The starting design is an antibody Fv set against a YCII-related domain-containing protein from Actinomycetes.

Target sequence, possibly one domain of the protein: MKHFVVTLEFTGTSMDQEVSAAQAAFAHRLYNKGALVLAGPFGDGEGGMAVLRCDSLEQAEKLYRDSPVIRSGHATFKVREWKVLLGEI

Starting design: VH: QVQLQQSGPDVVRPGVSVKISCKGSGYTLNNGPFHWVKQSHAKSLEWIGVIIARFNKIKYNQKFKGKAAITVDKSSSTAYLELARLTSEDSAIYYCASESDDDDSEYWGQGTSVTVSS VL: DIVLTQSPATLSVTPGDSVSLSCRASQTISVGLHWYQQKSHESPRLLIKYANQLDSGIPSRFSGSGSGTDFTLSINSVETEDFGMYFCQQLFFRQYTFGAGTKLELK

Here is the predicted structure of the unmutated complex.
């Protein structure tokens, strides 16, 4: 099982409460399924990061393409494989 | 179509163990989280634990550590709950539940009644 | 431990009434709350996911709202098949707690 870093950049359009709630639900669902290891906004408020546990880059991209903030156009994302050398996850 | 079929009711003596089965039908049933839940007659539902076999993750409710053991046989699409050193407090209906990875549907077994009597 | 408090314990209604069931968490759980229905001698049935997402196949007269600590399940125009027990469940980061339930019964 491989790890992937997802970085999100917000497009600058304001998110309403409905999109924010849907994104929280998306994150909780993935975490409870075991596919999401870590997630949170950057301190500057311009985006966020998540760590995924998936079999391939294609699977990680497909999974996060369904994110509410991505589907609604409030963010764009990039995914990179992350080979963990130090730490526990 | 996913269906969860649980083993039949058990009436057992205090101090023994019981092992409840939950057999899934449908593809890849064991890819998503697989939960066990206890329901006493007049009481709310209590979560026992979850196994996510795909990621080798097992987590138990602290109340059930040492009481419950959750395992999965992937080849038969069957999950198991073993309850040890039974007392009358373990008398309940036990449910399995799973979430499909493909469509996020949640499926519940029909429940297994366990009665611990002297 | 996160405690869920459901109120009222029993709600007696006539078909056609609209009702609201309350679930309050002892600490914030964001939107990590499900609602279940359980009829006599049946397994629980998922109604609402993550506070406000209607599960597939559930009638649109059911809806959920809330976030943080206060959550509501609403039934617009109760039907006879809606009588039974309703449970909330919190699922904050793979920790799962159920409320004691609300019984919805015919007046």
């Amino acid at each position: 099982m491989k790890h992937f870093v997802v970085t999100l950049e917000f497009t600058g359009t304001s998110m309403d409460q409905e999109v924010s709630a849907a994104q929280a639900a998306f994150a909780h669902r993935l975490y409870n399924k075991g596919a999401l290891v870590l997630a949170g906004p950057f301190g500057d408020g311009e985006g966020g990061m998540a760590v995924l546990r998936c079999d391939s880059l294609e699977q990680a991209e497909k999974l996060y393409r369904d994110s509410p903030v991505i589907r609604s156009g409030h963010a764009t994302f990039k995914v990179r494989e992350w080979k963990v050398l130090l730490g526990e996850i | 179509q996913v269906q969860l079929q649980q083993s039949g009711p058990d009436v057992v003596r205090p101090g023994v163990s019981v092992k409840i089965s939950c057999k899934g039908s449908g593809y890849t049933l064991n890819n998503g989280p697989f939960h066990w839940v206890k329901q006493s007659h007049a009481k709310s539902l209590e979560w026992i634990g979850v196994i996510i076999a795909r990621f080798n993750k097992i987590k138990y409710n602290q109340k059930f550590k040492g009481k419950a053991a959750i395992t999965v046989d992937k080849s038969s699409s069957t999950a198991y709950l073993e309850l040890a050193r039974l007392t009358s407090e373990d008398s309940a209906i036990y449910y399995c539940a799973s979430e499909s990875d493909d469509d996020d549907s949640e499926y519940w077994g029909q429940g297994t009644s366990v009665t611990v009597s002297s | 431990d996160i405690v869920l408090t459901q109120s009222p314990a029993t709600l007696s209604v006539t078909p056609g009434d609209s009702v609201s069931l309350s679930c309050r968490a002892s600490q914030t759980i964001s939107v990590g709350l499900h609602w279940y229905q359980q009829k006599s001698h049946e397994s629980p049935r998922l109604l609402i996911k993550y506070a406000n997402q209607l599960d597939s196949g559930i009638p649109s007269r059911f809806s959920g709202s809330g976030s943080g600590t206060d959550f509501t399940l609403s039934i617009n125009s109760v039907e006879t098949e809606d009588f039974g027990m309703y449970f909330c469940q919190q699922l904050f980061f793979r920790q799962y707690t159920f409320g004691a339930g609300t019984k919805l019964e015919l007046k």

All structures and binding outcomes here are computational estimates, and none has been measured. Numbering runs sequentially along each chain and follows no antibody scheme. Antibody residues are marked heavy-chain or light-chain, and unmarked residues are the target's.

The light chain lies along a target helix, with light-chain Val31 against Ala24 and Ala25, light-chain Tyr50 across Ala25, His28 and Arg29, and light-chain Phe93 and Arg94 against Tyr31. Heavy-chain Asp104 forms salt bridges with Arg29 and Lys33. Beyond the helix, heavy-chain Phe55 covers Met1, Gly34, Ala35 and Arg53, and heavy-chain Arg54 pairs with Asp55. Each step edits the best design so far, called the parent.

## Step 1: Light-chain 50

The edit is light-chain tyrosine 50 to arginine, replacing a residue that spans Ala25, His28 and Arg29 and hydrogen-bonds to the Arg29 backbone. The variant ranks far worse and is dropped. It cannot be placed reliably on the target, but losing the ring and bringing a positive charge near Arg29 could both be costly.

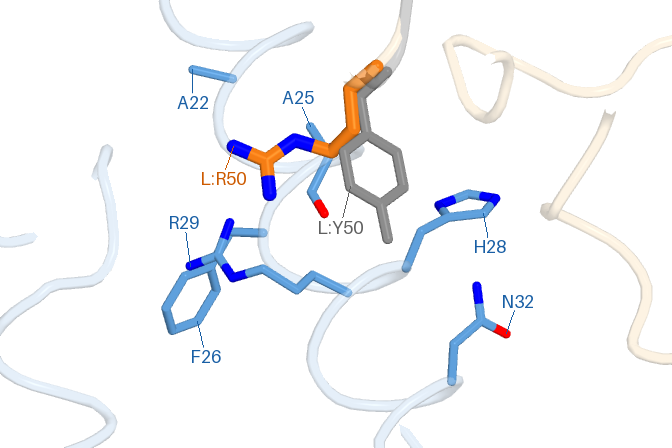
Light-chain tyrosine 50 to arginine is overlaid on the parent's pose near Ala25, His28 and Arg29, with the old side chain gray, the new one orange and target residues blue. Each close-up shows one of several predicted models, with close polar atoms joined by dashes; the discussion ignores those that don't recur across predictions.

## Step 2: Light-chain 91

Light-chain leucine 91, which hydrogen-bonds to Asn32 through its backbone, changes to serine. A predicted gain makes this the parent. Serine keeps that bond and adds another to Asn32, and light-chain Tyr50 gains one too. A small hydroxyl group probably suits the target's amide better than a hydrocarbon does.

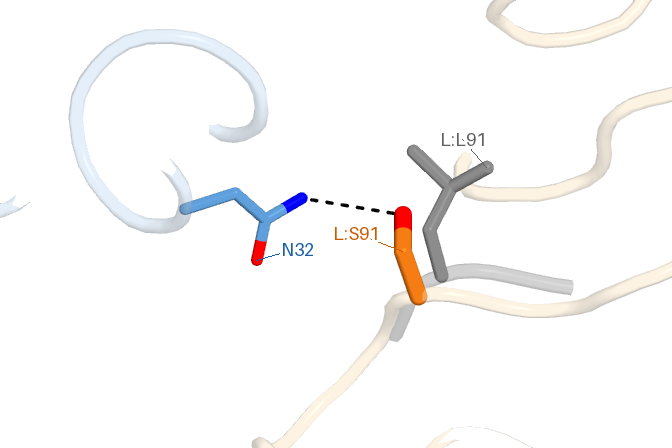
Light-chain leucine 91 to serine is shown beside Asn32.

## Step 3: Heavy-chain 33, light-chain 96

The edits are heavy-chain proline 33 to serine and light-chain tyrosine 96 to phenylalanine. The proline rests against Lys33, and the tyrosine hydrogen-bonds to Asn32. The pair ranks worse and is discarded. Serine makes no lasting contact, while phenylalanine touches Asn32 but lacks the bonding hydroxyl. Either loss could be responsible.

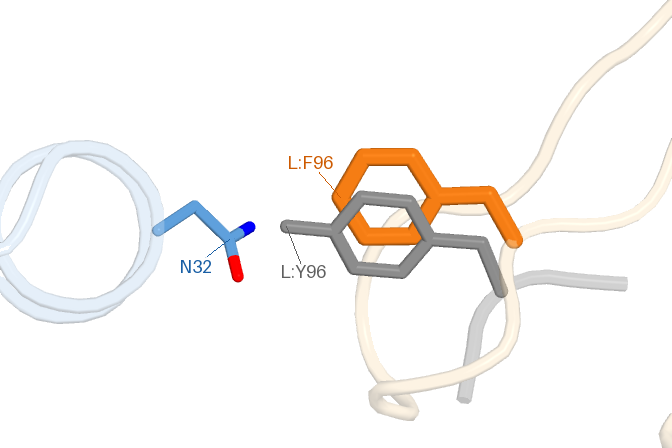
Light-chain tyrosine 96 to phenylalanine is shown with Asn32.

## Step 4: Heavy-chain 101

Heavy-chain aspartate 101, which only grazes Lys33, changes to isoleucine. The predicted loss is large, so the parent stays. No dependable pose emerges, and so faint a contact does not explain the result. The aspartate may support its loop's shape or complement the nearby positive charge.

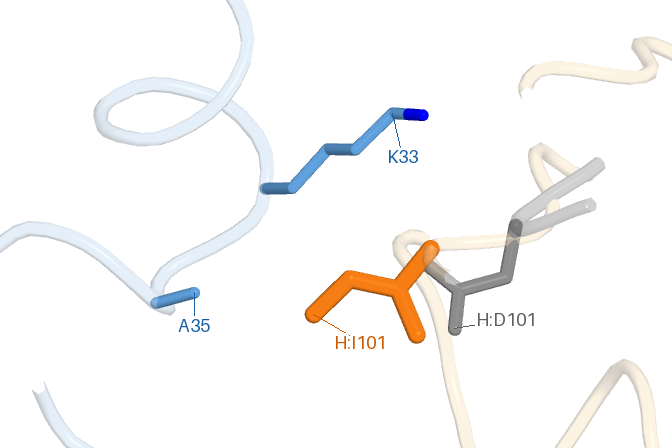
Heavy-chain aspartate 101 to isoleucine is shown near Lys33 and Ala35.

## Step 5: Heavy-chain 52, light-chain 96

This step changes heavy-chain isoleucine 52 to tryptophan and light-chain tyrosine 96 to leucine. The isoleucine brushes Asn32, Lys33 and Gly34, and the tyrosine bonds to Asn32. The ranking hardly moves, and neither edit is kept. Tryptophan lies against Lys33 and Gly34 and hydrogen-bonds to the backbone of Asn32 and Lys33, while leucine loses steady contact. A gain and a loss may cancel.

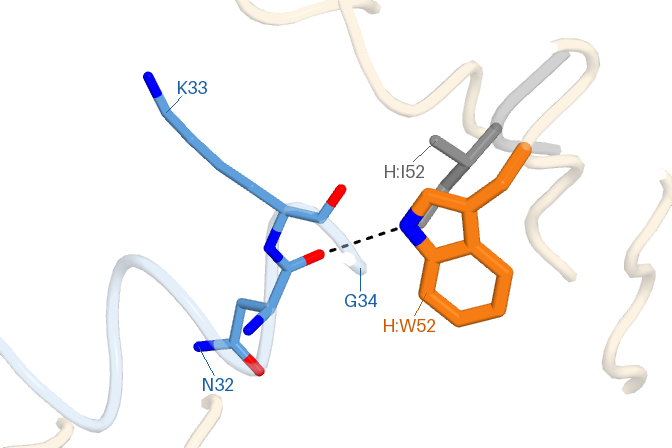
Heavy-chain isoleucine 52 to tryptophan appears with Asn32, Lys33 and Gly34.

## Step 6: Heavy-chain 55

Heavy-chain phenylalanine 55, covering Met1, Gly34, Ala35 and Arg53, changes to tyrosine. The variant ranks about level with the parent, which is retained. The ring meets the same residues, and the added hydroxyl apparently finds no partner.

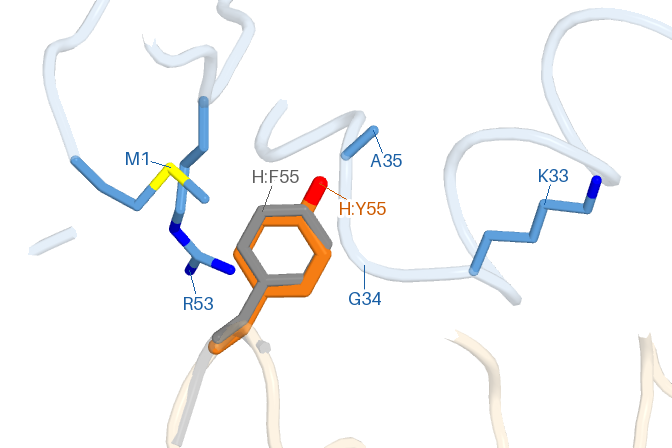
Heavy-chain phenylalanine 55 to tyrosine appears among Met1, Gly34, Ala35 and Arg53.

## Step 7: Heavy-chain 101, light-chain 50

Heavy-chain aspartate 101, at the edge of Lys33, changes to asparagine, and light-chain tyrosine 50, lying on the helix and bonded to Arg29 and Asn32, changes to arginine. Together they rank far worse and are dropped. No reliable pose is found. The arginine caused a large predicted loss alone, so the asparagine's effect cannot be read.

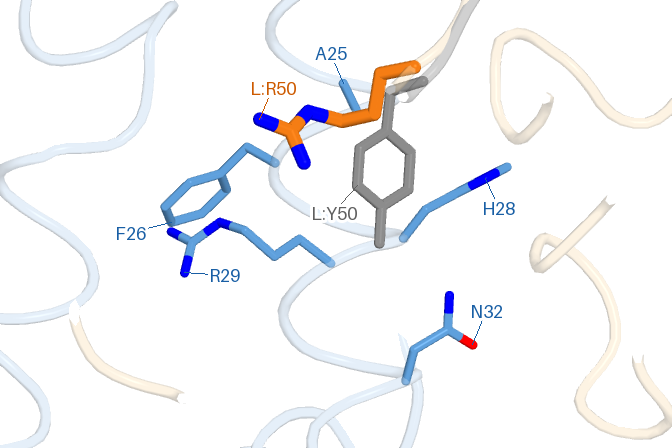
Light-chain tyrosine 50 to arginine is overlaid on the parent's pose near His28, Arg29 and Asn32.

## Step 8: Heavy-chain 29 and 100, light-chain 91

The edits are heavy-chain leucine 29 to isoleucine, heavy-chain serine 100 to threonine and light-chain serine 91 to leucine. The first position has no steady contact, the second bonds through its backbone to Lys33, and the third bonds to Asn32. The result is a predicted loss, and the parent stands. Contacts at both heavy-chain positions are unchanged, but light-chain residues 91 and 50 lose their bonds to Asn32. In view of step 2, the restored leucine is the likely cause.

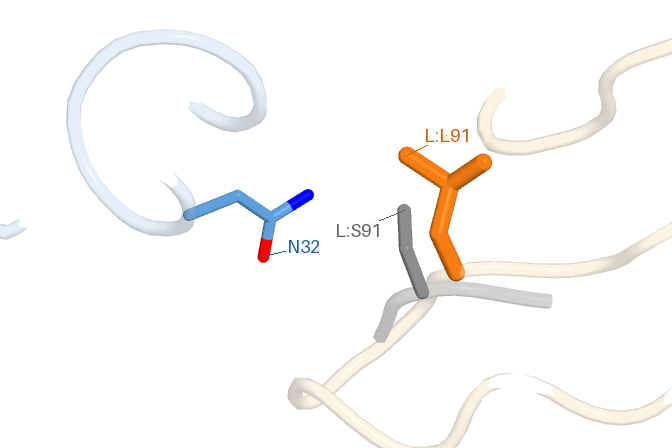
Light-chain serine 91 to leucine is shown beside Asn32.

## Step 9: Light-chain 94

Light-chain arginine 94, resting against Tyr31, changes to alanine. The ranking is essentially unchanged, and the arginine stays. Alanine makes no steady contact, which suggests that the arginine's packing brings little net benefit.

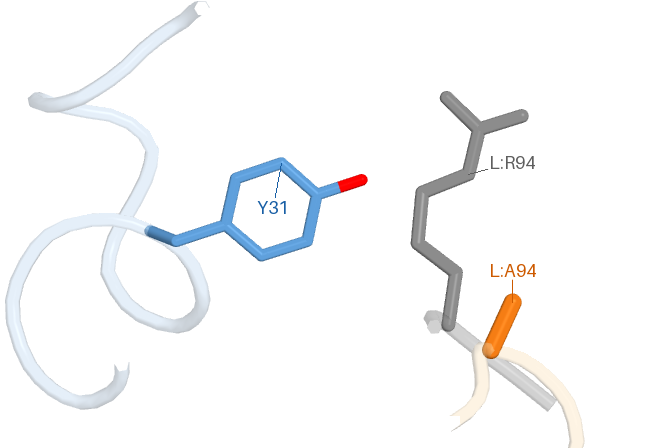
Light-chain arginine 94 to alanine is shown with Tyr31.

## Step 10: Light-chain 30

Light-chain serine 30, in faint contact with Ala24 and His28, changes to leucine. This ranks worse and is set aside. Leucine does pack against His28, so the contacts leave the loss unexplained. The position may prefer a polar group.

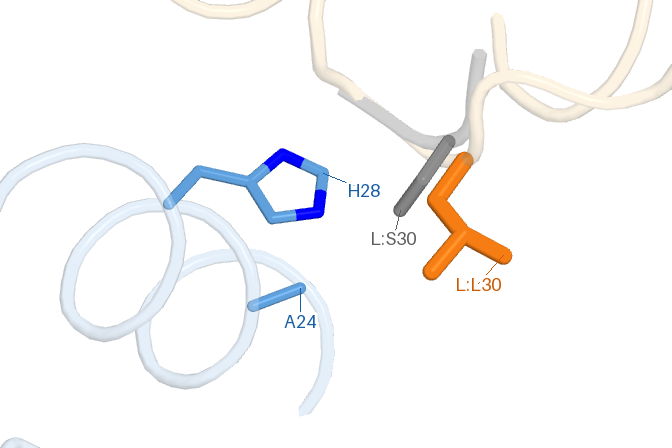
Light-chain serine 30 to leucine appears near Ala24 and His28.

## Step 11: Heavy-chain 57 and 100

Heavy-chain lysine 57, close to the like-charged Arg53, changes to isoleucine, and heavy-chain serine 100, whose backbone bonds to Lys33, changes to threonine. The pair ranks better, and both edits carry forward. Isoleucine just reaches Gly34 and Arg53, and threonine keeps the backbone bond. Relief of charge repulsion is plausible, although neither edit is tested alone.

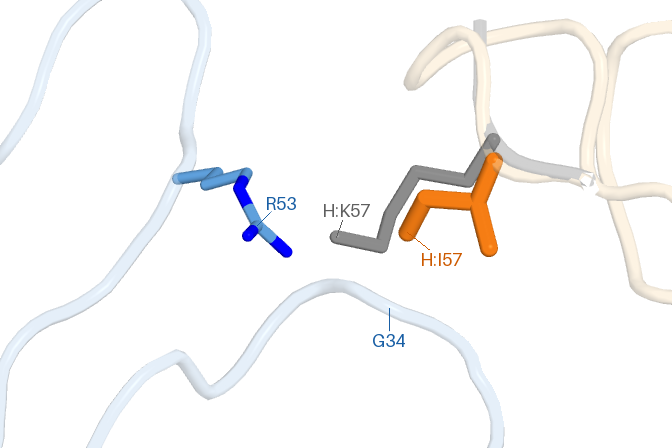
Heavy-chain lysine 57 to isoleucine is shown with Gly34 and Arg53.

## Step 12: Light-chain 31 and 50

The edits are light-chain valine 31 to leucine and light-chain tyrosine 50 to asparagine. The valine covers Ala24 and Ala25, while the tyrosine spans Ala25, His28 and Arg29 and bonds to Asn32. A predicted loss leaves the parent in place. Leucine meets Ala22 instead, and asparagine scarcely reaches Arg29. New contacts form with Ala21, Ala24 and Ala25, but light-chain Ser91 and Tyr96 each lose a bond to Asn32. The light chain seems to shift at the expense of that polar network.

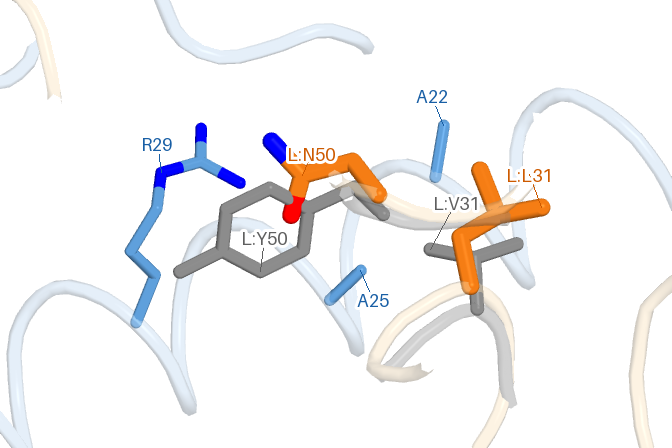
Light-chain valine 31 to leucine and tyrosine 50 to asparagine appear near Ala22, Ala25 and Arg29, with the parent overlaid on the new pose.

## Step 13: Light-chain 30

Light-chain serine 30, still brushing Ala24 and His28, changes to aspartate. The variant ranks better and becomes the parent. Aspartate packs against His28 and hydrogen-bonds to it. Elsewhere, light-chain Arg94 settles against Tyr31, while heavy-chain Asp104 loses its bridge to Arg29 and light-chain Tyr50 its bond to Asn32. The contrast with leucine suggests that His28 rewards a polar partner here more than packing alone.

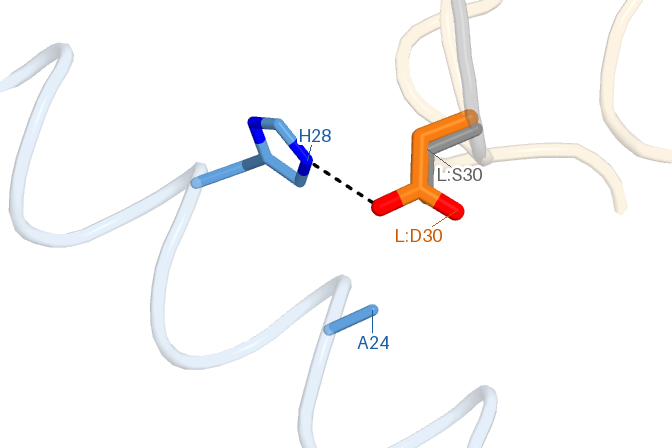
Light-chain serine 30 to aspartate appears near Ala24 and His28.

## Step 14: Heavy-chain 55, light-chain 32 and 94

The edits are heavy-chain phenylalanine 55 to histidine, light-chain glycine 32 to alanine and light-chain arginine 94 to asparagine. The phenylalanine covers the patch around Gly34, the glycine has no steady contact, and the arginine touches Tyr31 near the like-charged Arg53. The set brings a predicted gain and is kept.

Histidine packs against Met1, Gly34 and Arg53 and bonds to the Gly34 backbone, while alanine grazes His28. Asparagine stays against Tyr31, bonding to its backbone and to Asn32. Both interactions lost in step 13 return, though light-chain Tyr50 gives up its bond to the Arg29 backbone. New hydrogen bonds and reduced repulsion may both help, but no single edit can be credited.

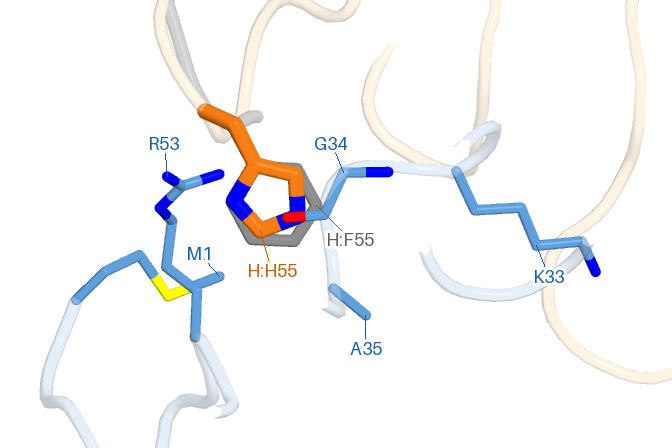
Heavy-chain phenylalanine 55 to histidine appears among Met1, Gly34 and Arg53.

## Step 15: Light-chain 93

Light-chain phenylalanine 93, lying against Tyr31, changes to leucine. It ranks better and carries forward. Leucine keeps the Tyr31 contact, and heavy-chain His55 leaves Met1. These contacts do not explain the gain, though the smaller side chain may fit more easily.

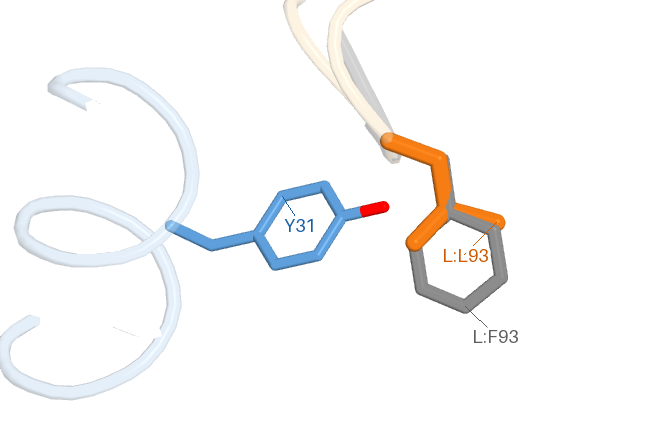
Light-chain phenylalanine 93 to leucine is shown beside Tyr31.

## Step 16: Heavy-chain 52, light-chain 93

Heavy-chain isoleucine 52, now against Lys33, changes to leucine, and light-chain leucine 93, against Tyr31, changes to tryptophan. The outcome is a predicted loss, and neither is kept. Heavy-chain Leu52 holds the Lys33 contact, but tryptophan only skims Tyr31 and Asn32. Despite some new contacts elsewhere, light-chain Tyr50 and Asn94 lose side-chain bonds to Asn32, and the latter loses its bond to the Tyr31 backbone. The bulky ring may disturb this network, although the two edits cannot be separated.

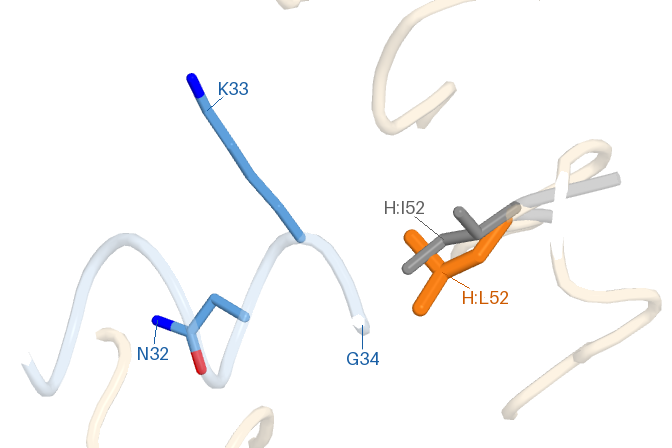
Heavy-chain isoleucine 52 to leucine appears with Asn32, Lys33 and Gly34.

## The resulting interface

The best design is that of step 15, which ranks far better than the start and has a confidently predicted interface. It carries heavy-chain His55, Ile57 and Thr100, and light-chain Asp30, Ala32, Ser91, Leu93 and Asn94.

Final design: VH: QVQLQQSGPDVVRPGVSVKISCKGSGYTLNNGPFHWVKQSHAKSLEWIGVIIARHNIIKYNQKFKGKAAITVDKSSSTAYLELARLTSEDSAIYYCASETDDDDSEYWGQGTSVTVSS VL: DIVLTQSPATLSVTPGDSVSLSCRASQTIDVALHWYQQKSHESPRLLIKYANQLDSGIPSRFSGSGSGTDFTLSINSVETEDFGMYFCQQSFLNQYTFGAGTKLELK

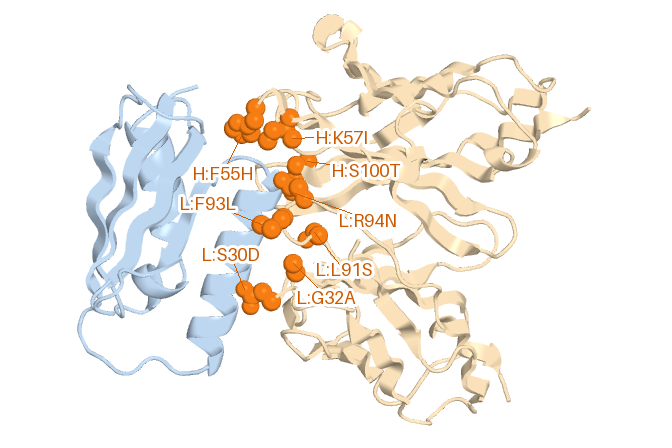
The final complex shows the target in pale blue and the binder in pale orange, with side chains that differ from the start as orange spheres.

The predictions favor a binder that covers the helix and satisfies its polar groups. That means an aromatic ring at light-chain 50, a hydrogen-bond acceptor for His28 at light-chain 30, and polar partners for Asn32 at light-chain 91 and probably 94. Modest hydrophobic side chains suit light-chain 31, over the alanines, and light-chain 93, against Tyr31. The favored design also keeps heavy-chain Asp101 and Asp104 toward Lys33, the latter reaching Arg29 too, along with heavy-chain Arg54 opposite Asp55 and a ring at heavy-chain 55 over Gly34.

The predictions disfavor arginine at light-chain 50, leucine at light-chain 30 or 91, and isoleucine at heavy-chain 101. Less certainly, they argue against positive charge near Arg53 and large rings at light-chain 93.